Designing a nanobody against a dinitrogenase iron-molybdenum cofactor biosynthesis domain

The target was a dinitrogenase iron-molybdenum cofactor biosynthesis domain-containing protein from unclassified Syntrophaceae.

Target sequence: MRRIAVCQLAGRIAPLYDTTPEFVVFSIDDKGRVLERWTLNVGSMTSAEQTAMLGQLGVELVICGGAKQECQCHLREHNIRFIDNVIGNVEDAVARCLEGNLRSGEVIN

Starting nanobody, numbered sequentially like the target: QVQLQESGGGLVQPGGSLRLSCAASGSISRINLMGWYRQPPGKQREWVATIFRNGPTFYADSVKGRFAISRDNAKNTVYLQMNDLKPEDTAVYYCNAQKGSAQSWGQGTQVTVSS

Computed backbone of the complex, before any changes:
């Protein structure tokens, strides 16, 4: 089972990892099917705390609007990949990601 | 829609221990996230600990090694064991449950650590 987290603000992909109020977490089976979808509230956590939590959850990928260099380093330390500069709907970004069609800088409507 | 009620707060000397309880009005077995937050006097509410439905626990750096969160699904209750309490742990402690995008908060229980 794999986990992907998407930064979310007001129903859309959040612009910044380090200030995101929440993640939408997707649990995915070996066949790419979504097993669970739920929201993780992190608005009270430091960037380091939220990254450590994602690591303990086994999140392998973060999708976000952007991330400061320090946050990118924290993600790498926890073996978490990221796709940044994504704008649009959370569900659509995940769907494209699961099909191998999501790239950094993509605008999704 | 789950209602939460905290209990177990009180006055304790530094180095002491308290166990907080959070009783839920319904089943917590399918709630992915439950946790504890605290609001120190004159400060903003801050995260303390989280427990996931499948067992993983997470702690703020300020409480690691001293606090332990647990859940008992049969009793619909989440606990916070607080050991080696310090004056800076003085706060109103709130239980939180997150189901989907919705959050539920308890009314809070006061913990005061003072000599």

All structures and effects on binding below are a model's predictions, and none was measured.

For the first variant, Phe52 to Val in the binder's CDR2, predicted binding stayed about the same. Neither it nor the starting design had a reliable docked position, so there were no contacts to compare. The starting design remained the incumbent, the best so far.

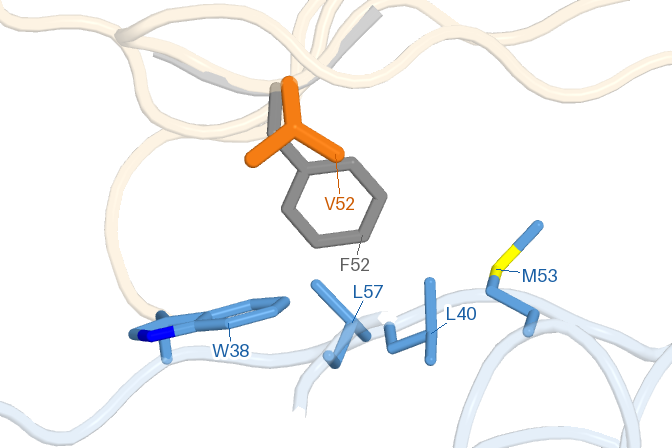
Binder Phe52 to Val near target Trp38, Leu40, Met53 and Leu57, with the old side chain gray, the new one orange and the target's residues blue. Dashes in these pictures mark polar contacts in a single prediction; the text follows the consensus of the predictions, so the two can differ.

Applied to the incumbent, Leu33 to Asp in CDR1 disfavored predicted binding. The placement was still uncertain, so no contact explained the decline, and the mutation was dropped.

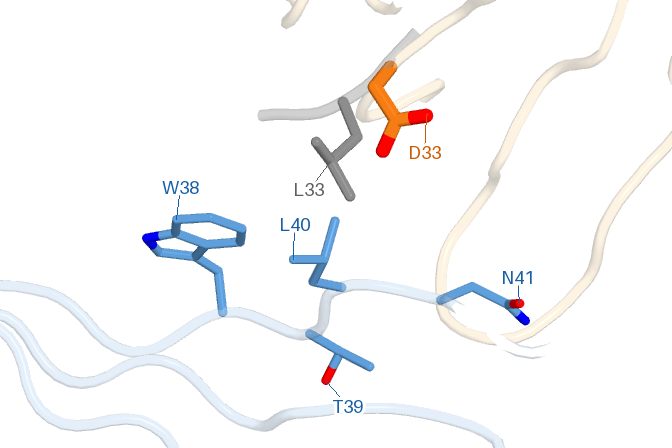
Leu33 to Asp near target Trp38, Thr39, Leu40 and Asn41.

For Leu33 to Ala, the computed verdict was strongly favorable. The nanobody now docked convincingly, with Ala33 against target Trp38. A methyl group probably fitted beside this large ring where leucine was too bulky and aspartate too polar. This variant became the incumbent.

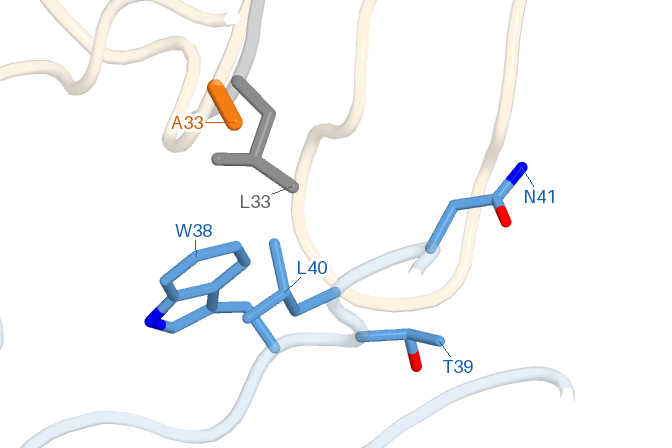
Leu33 to Ala near target Trp38, Thr39, Leu40 and Asn41.

With Phe52 to Asn, predicted binding shrank sharply. Phenylalanine had lain against target Trp38, Leu40, Met53 and Leu57, a hydrophobic patch. Asparagine kept only Trp38 and added a hydrogen bond to the backbone of target Thr39. The binder shifted, gaining contacts along the target's helix but pulling its Asn32 and Ala33 off Trp38. A small polar amide seemed a poor cover for this patch, and Phe52 stayed.

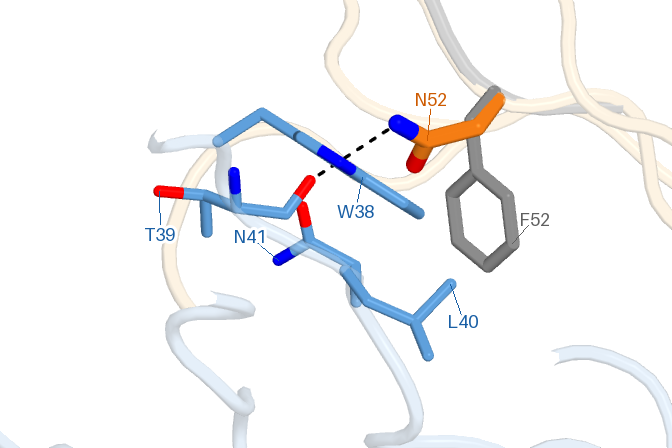
Phe52 to Asn with target Trp38, Thr39, Leu40 and Asn41.

Gly100 to Tyr, in CDR3, heavily disfavored modelled binding. Glycine had formed a backbone-to-backbone hydrogen bond with target Thr39, whereas the variant had no dependable placement. The contacts did not reveal why, and the incumbent stood.

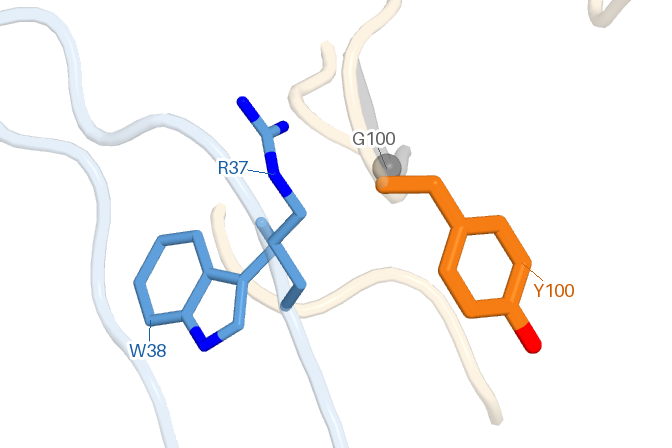
Gly100 to Tyr near target Arg37 and Trp38.

For the combination of Asn32 to Ser, Thr50 to Phe, Phe52 to Tyr and Phe58 to Leu, the predicted verdict was unfavorable. The binder moved. Ser32 lost asparagine's hydrogen bond to target Glu36 and its contact with Trp38, Tyr52 retained only Leu40 of the hydrophobic patch, and binder Arg53 lost its salt bridge to Glu36. Phe50 rested on target Met45 and Leu58 on Met53, Gln56 and Leu57, but these and some new hydrogen bonds apparently did not compensate. No single mutation could be blamed, and the set was discarded.

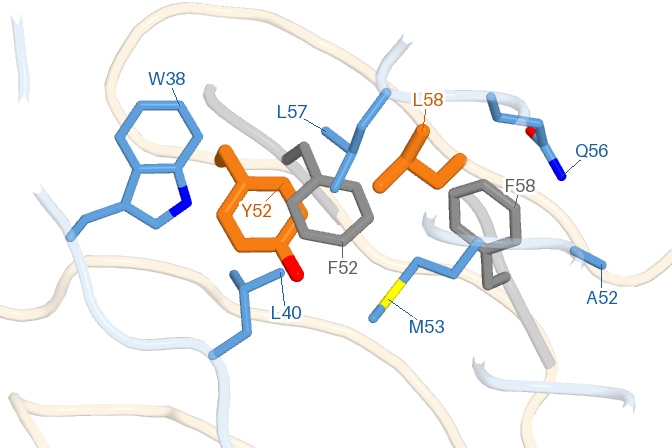
Phe52 to Tyr and Phe58 to Leu with target Trp38, Leu40, Ala52, Met53, Gln56 and Leu57.

With Phe58 to Leu alone, predicted binding grew. This CDR2 residue still touched target Ala52 and Met53, though no longer Gln56. Binder Thr50 now reached Met53, Trp47 made a backbone hydrogen bond with target Ser44, and Gln98 met target Asn41. Binder Asp61 also left target Glu49, giving up a hydrogen bond but easing a like-charge approach. The smaller side chain may have let the surfaces settle together, and Leu58 was carried forward.

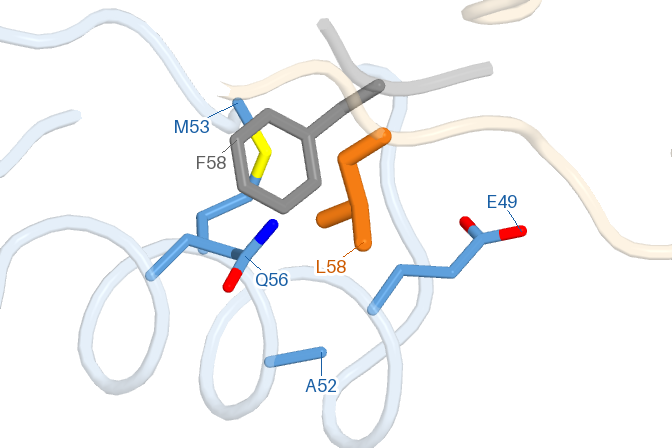
Phe58 to Leu with target Glu49, Ala52, Met53 and Gln56.

Applied to this new incumbent, Gly100 to Tyr disfavored predicted binding. This time the complex held, as did the backbone bond to target Thr39. The ring added no contact, and binder Gln98 lost its packing on target Asn41, which may have contributed. Gly100 was retained.

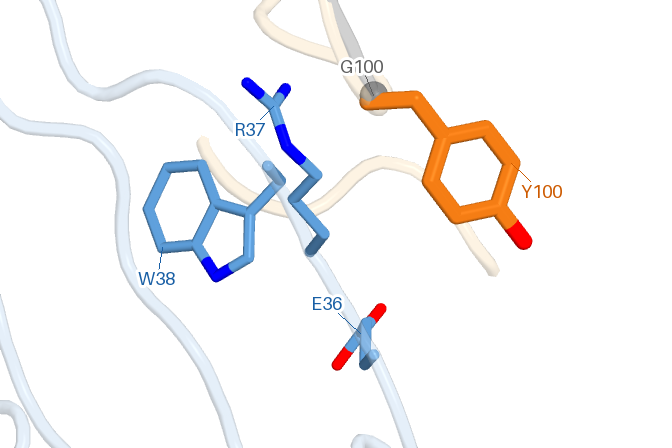
Gly100 to Tyr with target Glu36, Arg37 and Trp38.

For Asn32 to His in CDR1, the computed verdict was neutral. Histidine preserved the hydrogen bond to target Glu36 and the contact with Trp38, adding some packing on Glu36. Both side chains can donate a hydrogen bond and lie against a ring, which plausibly made them interchangeable. The incumbent was unchanged.

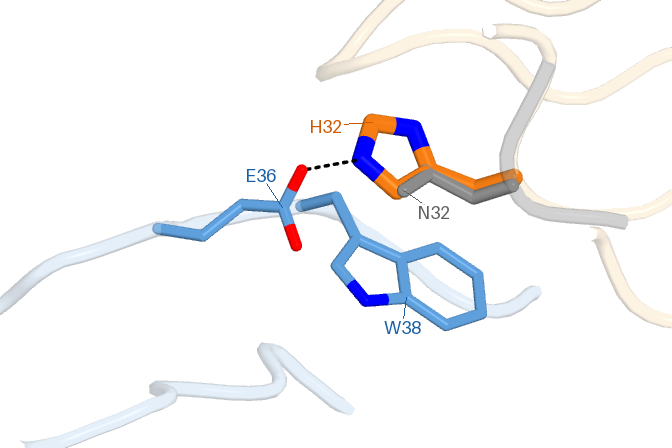
Asn32 to His with target Glu36 and Trp38.

For the CDR3 variant Ser101 to Ala, predicted binding fell steeply. Serine had only grazed target Arg37 and Thr39, and alanine instead grazed Glu22 and Asn41. Farther away, the hydrogen bonds from binder Asn32 to target Glu36 and from binder Trp47 to target Ser44 disappeared. The hydroxyl may have helped position the loop, although its own slight contacts did not explain so large a loss. Ser101 stayed.

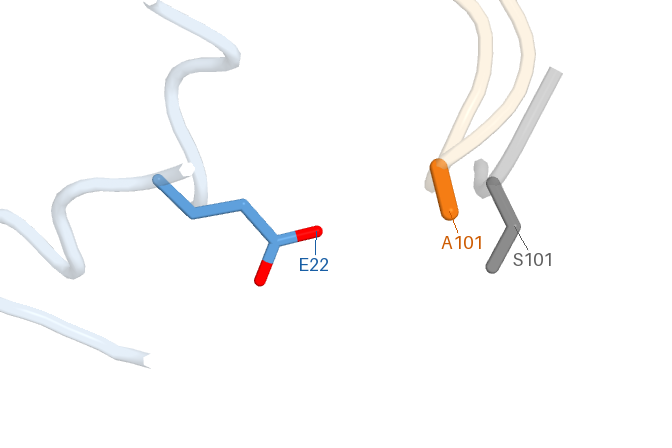
Ser101 to Ala with target Glu22.

Gln98 to Lys, also in CDR3, strongly disfavored modelled binding and was rejected. Glutamine had packed on target Asn41, but with lysine the nanobody could not be placed reliably. A positive charge may have been a poor substitute for a neutral amide against this strand.

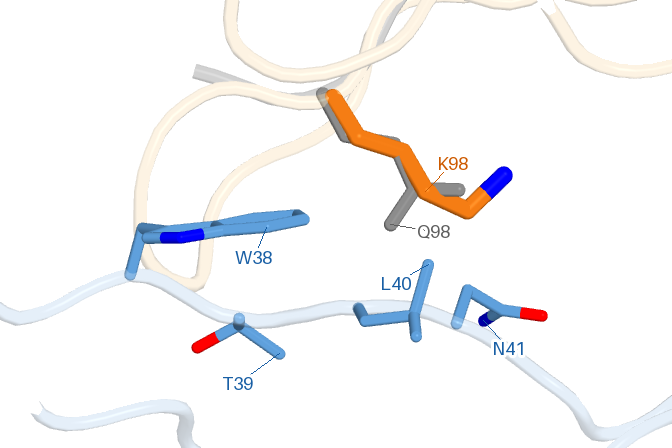
Gln98 to Lys near target Trp38, Thr39, Leu40 and Asn41.

Looking at Gln103 to Glu in the same loop, the predicted verdict was unfavorable. Glutamate still touched target Asn41 but lost the hydrogen bond to it, and binder Trp47 stopped packing on target Ser44. Since the two side chains have nearly the same shape, the missing donor or the added charge was the likely cause. Gln103 was kept.

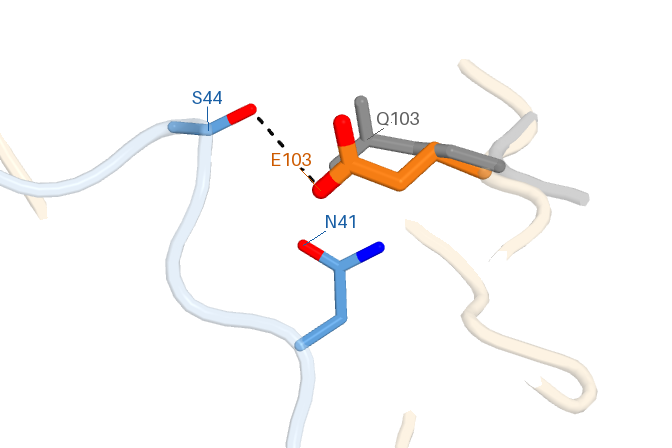
Gln103 to Glu with target Asn41 and Ser44.

With Leu58 to Tyr, expected binding shrank greatly. Tyrosine touched target Met53 and Gln56 in place of Ala52 and Met53. Several changes seen with leucine were reversed: binder Thr50 left Met53, Phe52 returned to target Leu40, and Asp61 again approached target Glu49. As both phenylalanine and tyrosine fared worse than leucine, an aromatic ring was probably too bulky here. Leu58 remained.

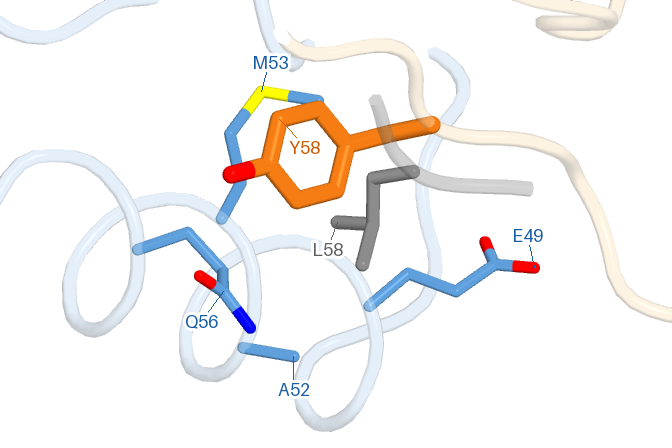
Leu58 to Tyr with target Glu49, Ala52, Met53 and Gln56.

Applied to the incumbent, Gln98 to Ile severely disfavored predicted binding. As with lysine, no trustworthy complex replaced the one in which glutamine lay on target Asn41. Losing it with both a charged and a branched hydrophobic residue suggested a need for glutamine's reach and neutral polarity together. Gln98 stayed.

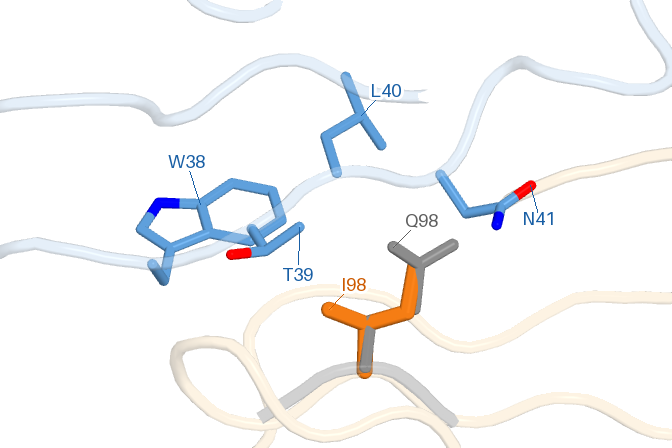
Gln98 to Ile near target Trp38, Thr39, Leu40 and Asn41.

For Phe52 to Leu, the computed verdict was favorable. Leucine gave up target Trp38 but kept Met53, Gln56 and Leu57. Binder Gln98 moved from target Asn41 to Thr39, packing on it and hydrogen bonding to its backbone, while binder Tyr37 left target Ser44. Unlike asparagine, leucine preserved a hydrophobic surface against the helix, and its smaller size may have allowed CDR3 to sit better. This variant became the incumbent.

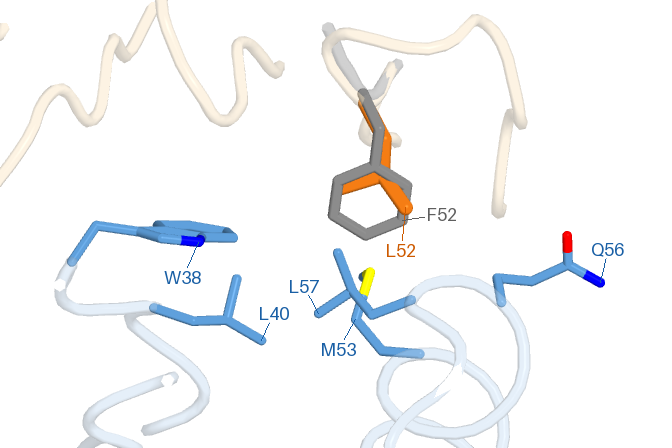
Phe52 to Leu with target Trp38, Leu40, Met53, Gln56 and Leu57.

With Ile31 to Phe, Asn32 to His, Tyr59 to His and Gly100 to Tyr together, predicted binding grew. Binder positions 31 and 59 had no consistent target contact before or after. His32 kept asparagine's contacts and added packing on target Glu36, Tyr100 kept the backbone bond to target Thr39, and binder Ser101 lost a hydrogen bond to target Arg37. These contacts did not readily explain the gain. In earlier backgrounds His32 alone had been neutral and Tyr100 unfavorable, so the credit belonged to the set in this context. All four were carried forward.

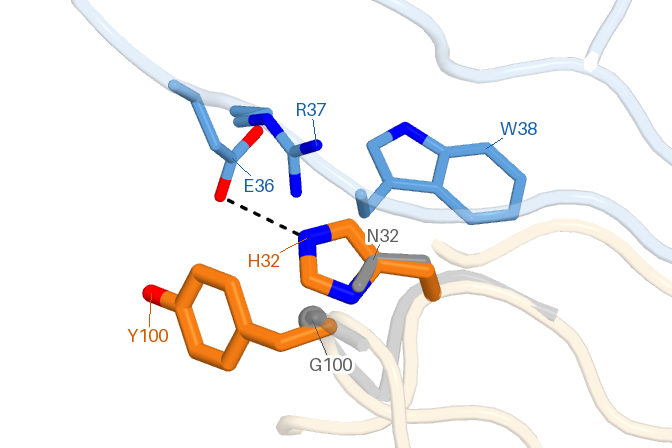
Asn32 to His and Gly100 to Tyr with target Glu36, Arg37 and Trp38.

Tyr100 to Thr disfavored predicted binding and was dropped. The backbone bond to target Thr39 survived, but binder His32 switched its hydrogen bond from target Glu36 to Trp38. Position 100 thus seemed to act indirectly, with effects that depended on the rest of the binder.

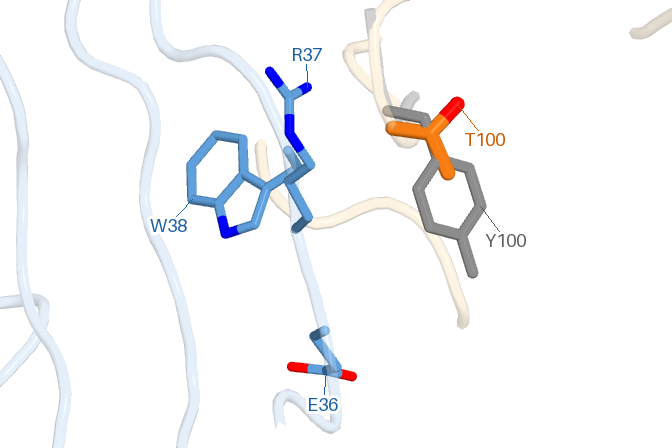
Tyr100 to Thr with target Glu36, Arg37 and Trp38.

The best design overall carried Phe31, His32, Ala33, Leu52, Leu58, His59 and Tyr100. It had a confidently modelled interface and was predicted to bind far better than the starting nanobody.

Its sequence: QVQLQESGGGLVQPGGSLRLSCAASGSISRFHAMGWYRQPPGKQREWVATILRNGPTLHADSVKGRFAISRDNAKNTVYLQMNDLKPEDTAVYYCNAQKYSAQSWGQGTQVTVSS

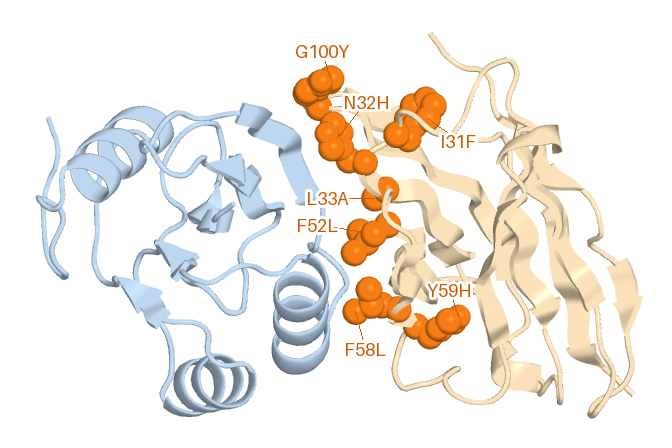
The whole final complex, with the target pale blue, the binder pale orange and side chains that differ from the start as orange spheres.

The predictions favored a binder that covered both a strand and a helix of this target. On the strand, target Trp38 was best met by a small nonpolar residue at binder position 33. Target Glu36 took a hydrogen bond from Asn or His at 32 and a salt bridge from binder Arg53. Target Thr39 paired with the binder's backbone at 100 and with the neutral amide of Gln98. In CDR3, Ser101 and Gln103 were also worth preserving, although neither was a main contact in the final complex.

On the helix, around target Ala52, Met53, Gln56 and Leu57, the predictions favored medium-sized aliphatic side chains, with leucine at binder positions 52 and 58, supported by Trp47, Thr50 and Pro56. They argued against Leu or Asp at 33, Asn at 52, aromatic rings at 58, Lys or Ile at 98, Ala at 101 and Glu at 103. Position 100 had no context-free preference: tyrosine was disfavored when introduced alone, yet was predicted to outperform threonine in the final background.